The target was a DUF4926 domain-containing protein from Acidobacteriaceae.

Its sequence, possibly a single domain, was: MTPAERADLPSLTEKIVHLETVQGDKLMAKLLFVFDEGETPDLFCVEVERGQEGTWIEKPEAGYSILLADVASVKVEPNQ

The starting nanobody, numbered sequentially along its chain, was: EVQLVESGGRLVRTGGSLRLSCAASGRTSSIYYMGWFRQAPGKEREVVAAINSHNPFTWHADFVKGRFTISRDNAKNTVYLQMNSLKPEDTAVYYCAASTSVNIFWGELDYWGQGTQVTVSS

The two are predicted to dock like this:
């Protein structure tokens, strides 16, 4: 991520995003929280799936905490 | 190594309140996340709530939102689950769990307590 993209992450909270890690992991998730401070700046998200009628359903068993340094990209899903 | 001990589970009536505690010991400075899980007889274990050790993030499952609140007291190395408006379906063994990893999947935490029984009567 660029510094500008990283600084913009909090504006994406509660949105559905496409998240990719530097190790190549890809997930579709709802961004829950961004903490860009301290020794372990990180974000929290929960994986989502497309429900009936085009809604997004959270998968609470698939929650993740990810270091911001390990996030390669975060892109807003256009069909929310 | 991290050890976790839950306490506070007991019998309460529908509509009642209860606070669970999870005391952590050992290498507690290495804990990045703690969570509460529950398992009722014949059901799969499910995540109830999670809390970060280093920032103000908390998360609650939809089936407990507005009723349960996770919190922590870092001076005591203890995490709490405040349970309000209890229902018979909240009857379960409640487990505390912790991870020492920064990149974690909430379903696969490293350390688990022995559990505390919560029973909600009608």

Every structure and every effect on binding here was computed rather than measured.

## Candidate 1: position 57

The first replacement, p.Phe57Leu in the binder's CDR2, made predicted binding much weaker. Phe57 had rested against a hydrophobic patch formed by the target's Leu32, Phe33 and Phe44. With leucine, the model could not place the binder reliably, suggesting that a smaller greasy side chain was no substitute for the ring.

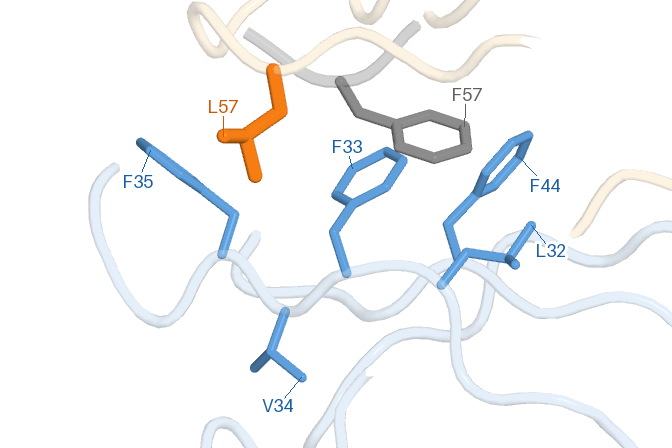
The binder's p.Phe57Leu is shown with the old side chain gray, the new one orange, and target residues including Leu32, Phe33 and Phe44 blue. These views use one predicted model apiece and draw its polar contacts as dashes; a bond that most other predictions lack is treated as absent in the text.

## Candidate 2: position 105

In CDR3, p.Phe105Pro was predicted to be harmless, but no improvement. Phenylalanine had touched the target's Glu61, Ala62 and Tyr64, whereas proline reached only Tyr64. Nearby, backbone hydrogen bonds formed to target Ser65 and Glu61 while one to Leu67 disappeared, so gains may have offset losses. The start remained the running best.

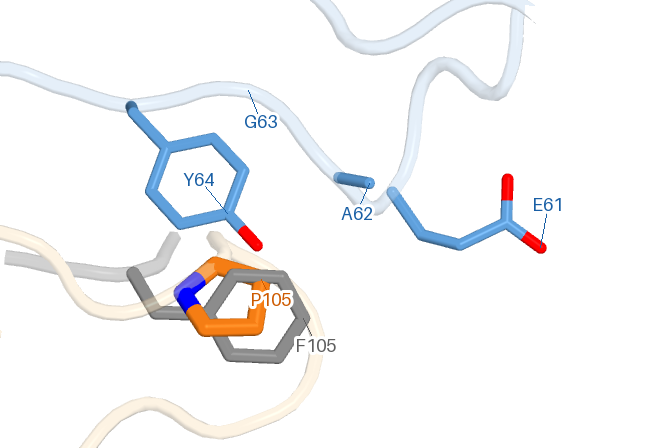
Here p.Phe105Pro appears beside target Glu61, Ala62 and Tyr64.

## Candidate 3: positions 55 and 57

With p.Asn55Ser/p.Phe57Arg in CDR2, the nanobody was less likely to bind, by the model. Asn55 had touched target Phe35, next to the patch under binder Phe57, and the variant gave no trustworthy complex. A charge on that hydrophobic surface was a plausible cause, though neither replacement was tested alone.

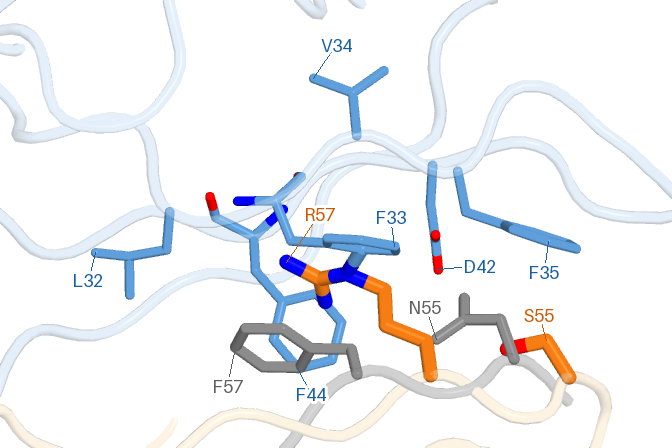
The pair p.Asn55Ser/p.Phe57Arg is drawn with target Leu32, Phe33, Phe35 and Phe44.

## Candidate 4: positions 52 and 102

Pairing CDR2 with CDR3, p.Asn52Ala/p.Val102Tyr strengthened predicted binding and became the running best. Both positions kept their target partners: Phe44 for residue 52, and Thr40 and Leu67 for residue 102. Elsewhere, binder Asn103 gained a backbone hydrogen bond with target Ser65, while binder Tyr33 lost its hydrogen bond to that serine. Alanine may have suited the nonpolar ring of Phe44, but the credit could not be divided.

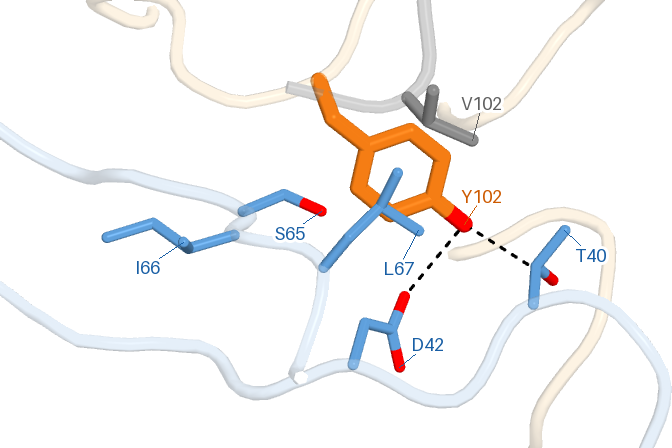
The p.Val102Tyr replacement is shown with target Thr40, Asp42 and Leu67.

## Candidate 5: position 33

In CDR1, p.Tyr33Leu made predicted binding much stronger and was carried forward. Tyrosine had leaned on target Ser65, while leucine only grazed Ser65 and Phe44. The gains came elsewhere, as the binder's Asn55, Ile104 and Trp106 met the target's Phe33, Ser65 and Tyr64, respectively. Removing a bulky ring perhaps let the other loops settle closer.

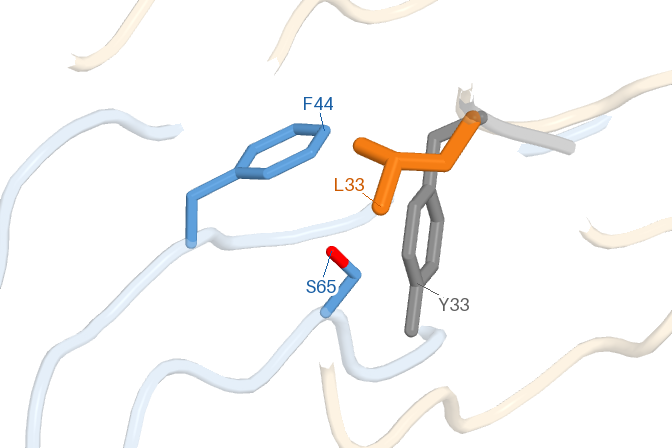
Target Phe44 and Ser65 are drawn alongside p.Tyr33Leu.

## Candidate 6: position 32

Next door, p.Tyr32Asn was predicted to be helpful and joined the running best. Tyr32 had touched target Thr40 and hydrogen-bonded to Asp42, but asparagine held no lasting contact. CDR3 also gave up some interactions with target Ser65 and Ile66. These losses did not explain the improvement.

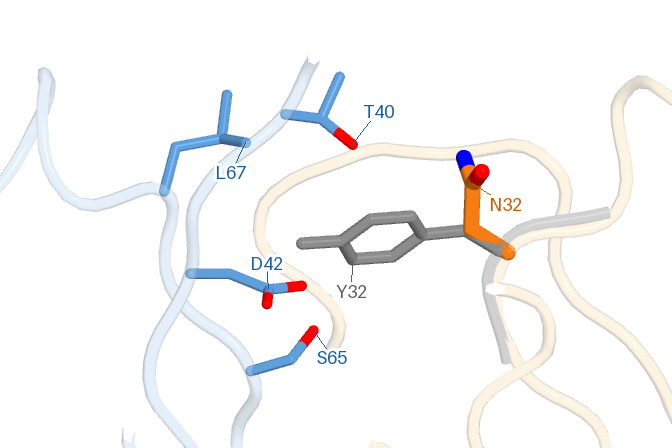
This view shows p.Tyr32Asn with target Thr40 and Asp42.

## Candidate 7: position 105

Back in CDR3, p.Phe105Arg weakened predicted binding. Arginine stayed against target Ala62 and Tyr64 but left Glu61, despite their opposite charges. The binder's Asn103 and Ile104 also lost hydrogen bonds to the target backbone at Leu67 and Ser65. The cost may therefore have lain in how the loop lined up with that strand.

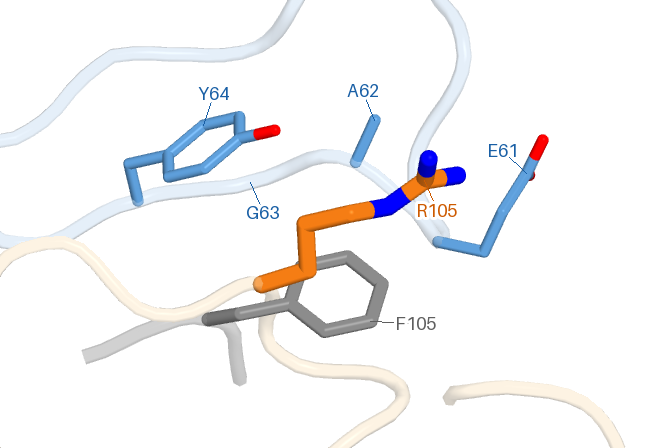
Here p.Phe105Arg is drawn with target Glu61, Ala62 and Tyr64.

## Candidate 8: position 59

The CDR2 replacement p.Trp59Met left the nanobody far less likely to bind, by the model. Tryptophan had lain against target Pro60, and methionine found no stable partner. Proline rings often stack well on aromatic faces, and a flexible chain probably could not supply that flat surface.

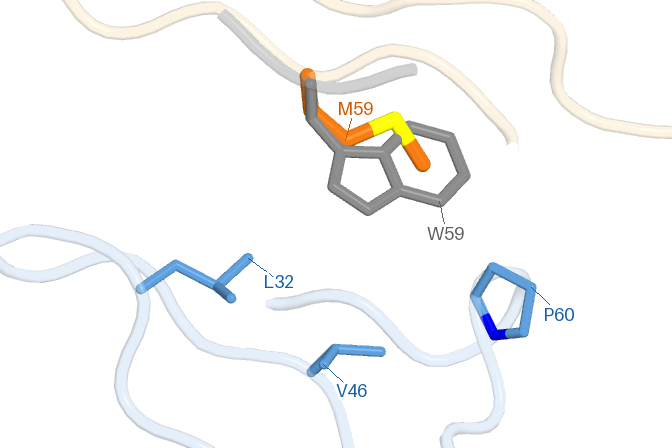
The p.Trp59Met replacement appears with target Leu32, Val46 and Pro60.

## Candidate 9: position 57

Tried again on the current running best, p.Phe57Leu was predicted to be very harmful. Phe57 had still covered target Leu32, Phe33 and Phe44, and leucine again left the binder's placement uncertain. The gains elsewhere had apparently not made this ring dispensable.

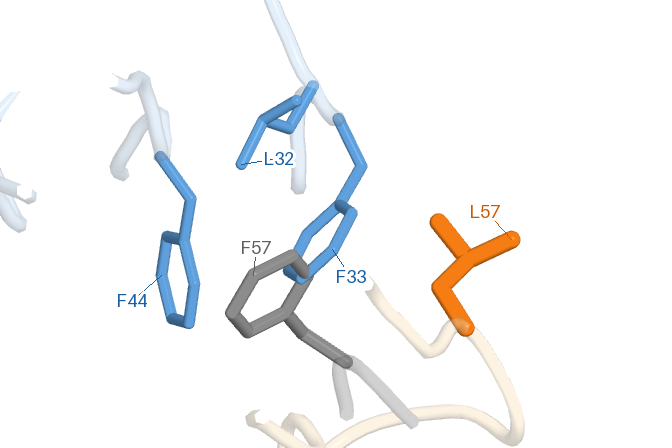
Target Leu32, Phe33 and Phe44 are shown with p.Phe57Leu.

## Candidate 10: positions 32 and 105

With p.Asn32Tyr/p.Phe105Arg, in CDR1 and CDR3, predicted binding was weaker. The restored tyrosine hydrogen-bonded to target Asp42, where asparagine had made no regular contact. Arginine kept target Tyr64 and exchanged Glu61 and Ala62 for a salt bridge with Glu47. Those polar contacts looked attractive, yet the outcome agreed with candidates 6 and 7, which had separately favored Asn32 and Phe105.

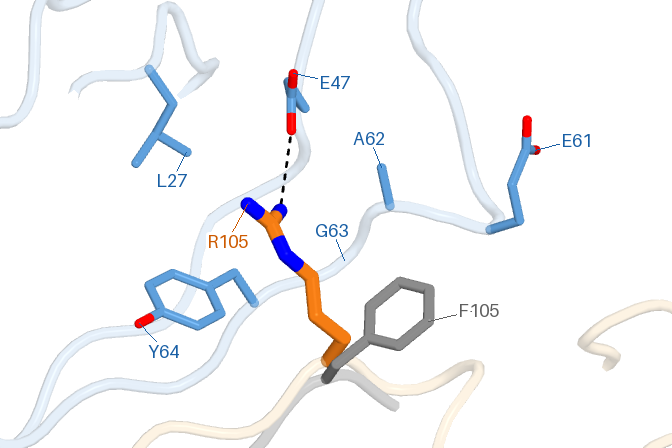
The p.Phe105Arg replacement is shown with target Glu47, Glu61 and Tyr64.

## Candidate 11: position 106

Further along CDR3, p.Trp106Ser sharply weakened predicted binding. Trp106 had spanned the target's Leu32, Phe44, Gly63 and Tyr64, with its backbone hydrogen-bonded to that of Gly63. Serine yielded no dependable complex, probably because a small polar group could not cover that largely hydrophobic surface.

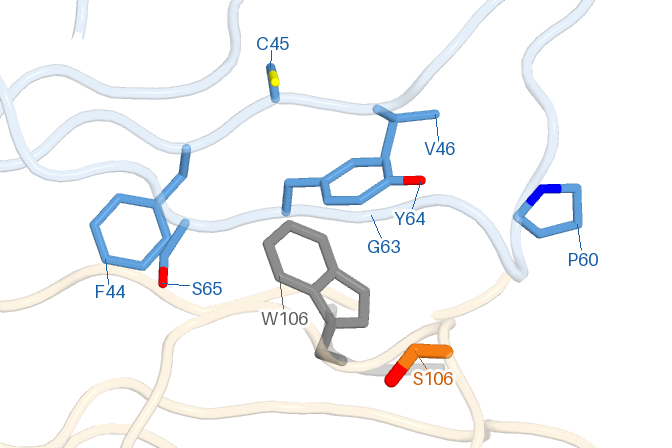
The p.Trp106Ser variant is laid onto the earlier pose, with target Phe44, Gly63 and Tyr64.

## Candidate 12: position 104

The CDR3 replacement p.Ile104Leu was predicted to be harmful. Leucine preserved the backbone hydrogen bond with target Ser65 and added packing there, while the binder's framework Val47 moved from target Glu61 to Pro60. The contacts offered no clear explanation, although isoleucine's branching near the backbone may have better supported an extended conformation.

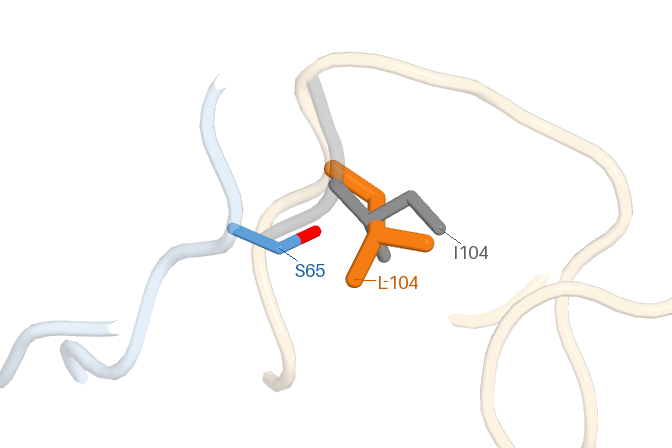
Here p.Ile104Leu appears beside target Ser65.

## Candidate 13: positions 54 and 106

Combining p.His54Met/p.Trp106Tyr made binding far less likely, by the model. His54, in CDR2, had only brushed target Phe35, whereas Trp106 had made broad contact around target Phe44 and Tyr64. No reliable arrangement emerged. Candidate 11 made the lost tryptophan the likelier cause, but a contribution from methionine could not be excluded.

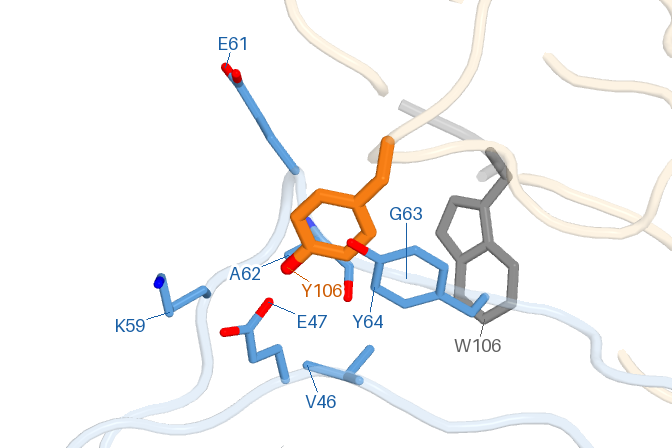
The p.Trp106Tyr replacement is overlaid on the earlier pose, with target Val46, Gly63 and Tyr64.

## Candidate 14: position 106

After p.Trp106Gln, predicted binding was much weaker. In place of tryptophan's broad contact, glutamine merely skimmed target Gly63, and the binder shifted. Its Tyr102 left target Thr40, and its Asn103 lost the hydrogen bond to target Leu67. This suggested that the tryptophan helped position the whole loop.

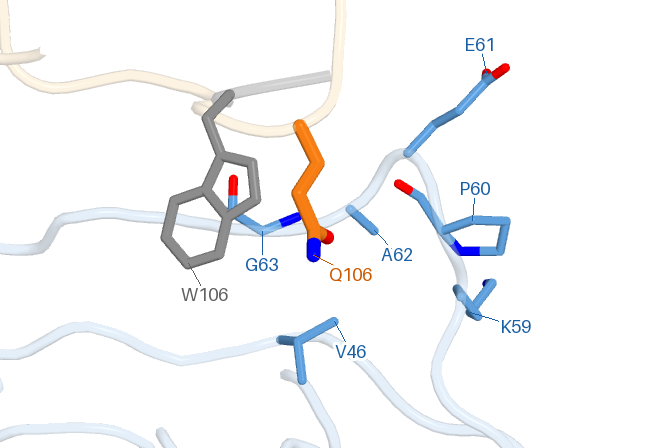
For p.Trp106Gln, the old binder is laid onto the new pose, with target Pro60, Glu61 and Gly63.

## Candidate 15: positions 105 and 107

The CDR3 pair p.Phe105Ala/p.Gly107Arg was predicted to be harmful. Alanine kept only target Tyr64, and arginine lay against Glu61, which glycine had scarcely reached. The backbone hydrogen bond with target Ser65 passed from binder Ile104 to Asn103, hinting at a loop rearrangement that either replacement could have caused.

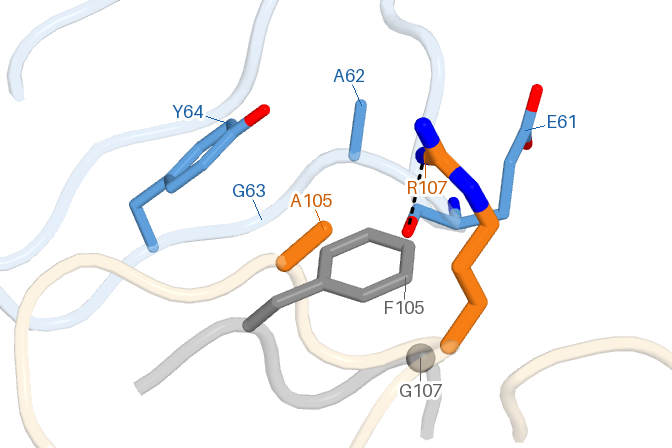
The pair p.Phe105Ala/p.Gly107Arg is drawn with target Glu61 through Tyr64.

## Candidate 16: position 106

With p.Trp106Leu, the model rated binding far less likely. Leucine retained the contact and backbone hydrogen bond with target Gly63, but no longer reached Leu32, Phe44 or Tyr64. Hydrophobic character and backbone pairing thus seemed insufficient without the breadth of tryptophan's rings.

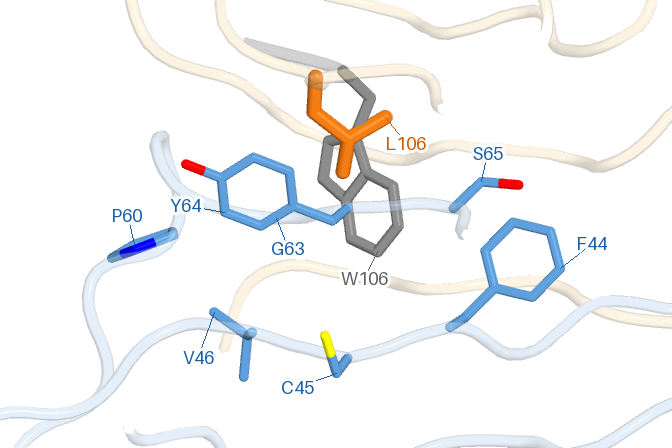
This view shows p.Trp106Leu with target Phe44, Gly63 and Tyr64.

## Candidate 17: positions 102 and 105

The CDR3 pair p.Tyr102Val/p.Phe105Arg strengthened predicted binding and became the running best. Valine, the original residue, kept target Leu67 but let go of Thr40. Arginine gave up target Glu61, stayed against Ala62 and Tyr64, and added a hydrogen bond to Tyr64. Binder Trp106 also gained a hydrogen bond to the backbone of target Pro60. Since the same arginine had been unfavorable alongside Tyr102, its value appeared to depend on the rest of the loop.

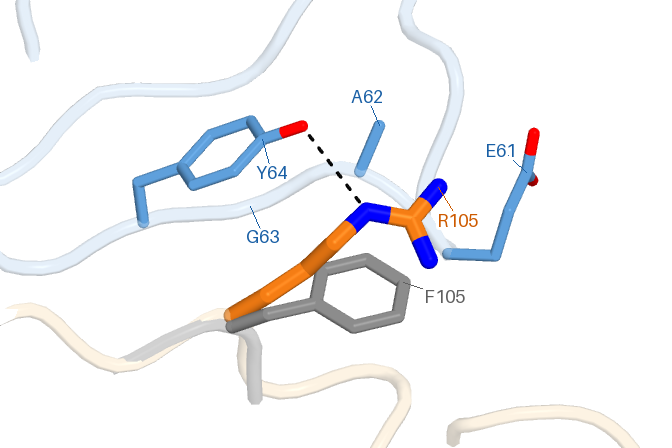
Target Glu61, Ala62 and Tyr64 are shown with p.Phe105Arg.

## Candidate 18: positions 57 and 59

In CDR2, p.Phe57Asn/p.Trp59Gln was predicted to be very harmful. The old rings had covered target Leu32, Phe33, Phe44 and Pro60, and with polar amides instead, the model found no convincing complex. Lost hydrophobic packing was the likely reason, consistent with the earlier single replacements at both positions.

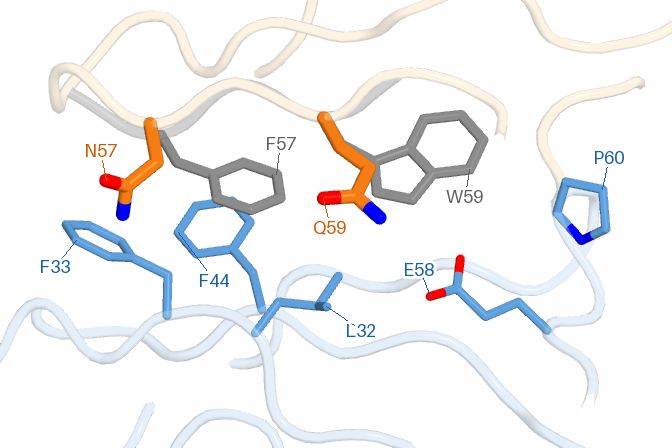
The p.Phe57Asn/p.Trp59Gln variant is laid onto the earlier pose, with target Leu32, Phe33, Phe44 and Pro60.

## Candidate 19: positions 105 and 107

With p.Arg105Ala/p.Gly107Ala in CDR3, predicted binding was weaker. Ala105 still touched target Tyr64 but lost the hydrogen bond to it and the contact with Ala62. Ala107 touched target Glu61 without glycine's backbone hydrogen bond, and binder Trp106 lost its bond to target Pro60. Arginine's reach, glycine's flexibility or both may have mattered.

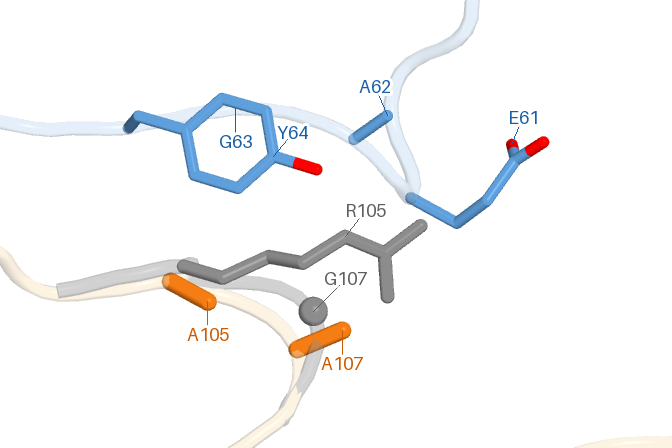
The pair p.Arg105Ala/p.Gly107Ala appears with target Glu61 through Tyr64.

## What the predictions favored

The best design overall was candidate 17, with much stronger predicted binding than the start, from which it differed by p.Tyr32Asn/p.Tyr33Leu/p.Asn52Ala/p.Phe105Arg.

Its sequence was: EVQLVESGGRLVRTGGSLRLSCAASGRTSSINLMGWFRQAPGKEREVVAAIASHNPFTWHADFVKGRFTISRDNAKNTVYLQMNSLKPEDTAVYYCAASTSVNIRWGELDYWGQGTQVTVSS

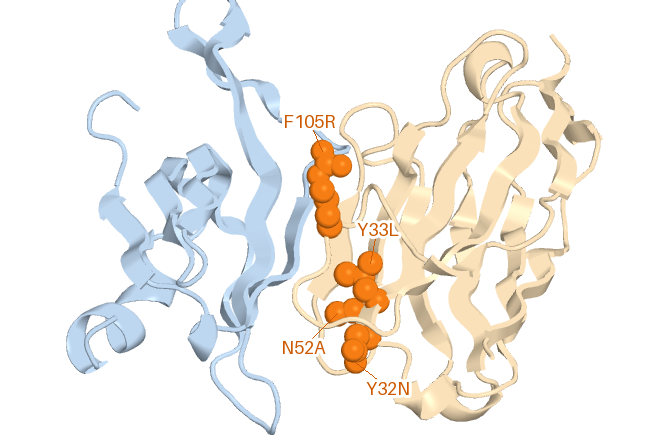
The whole final complex shows the target in pale blue and the binder in pale orange, with side chains that differ from the start as orange spheres.

Above all, the predictions favored large aromatic side chains on the binder: Phe57 over the target's Leu32, Phe33 and Phe44, Trp59 against its Pro60, and Trp106 reaching from its Leu32 and Phe44 to Tyr64. Every candidate that replaced one of these rings fared worse, even when the substitute was hydrophobic.

They also favored a CDR3 that followed the target's backbone, with binder Asn103, Ile104, Trp106 and Gly107 hydrogen-bonded to target Leu67, Ser65, Gly63 and Glu61, respectively. Isoleucine was preferred to leucine at 104, and glycine looked safest at 107, though it was never changed alone. Position 105 tolerated proline in the starting design, while arginine was favored only together with Val102.

In CDR1, the smaller Asn32 and Leu33 were preferred to tyrosines, despite making little direct contact. By the model, the things to avoid were tyrosines at those positions, smaller or polar substitutes for the aromatic anchors, and trusting a new hydrogen bond or salt bridge without checking the rest of the interface.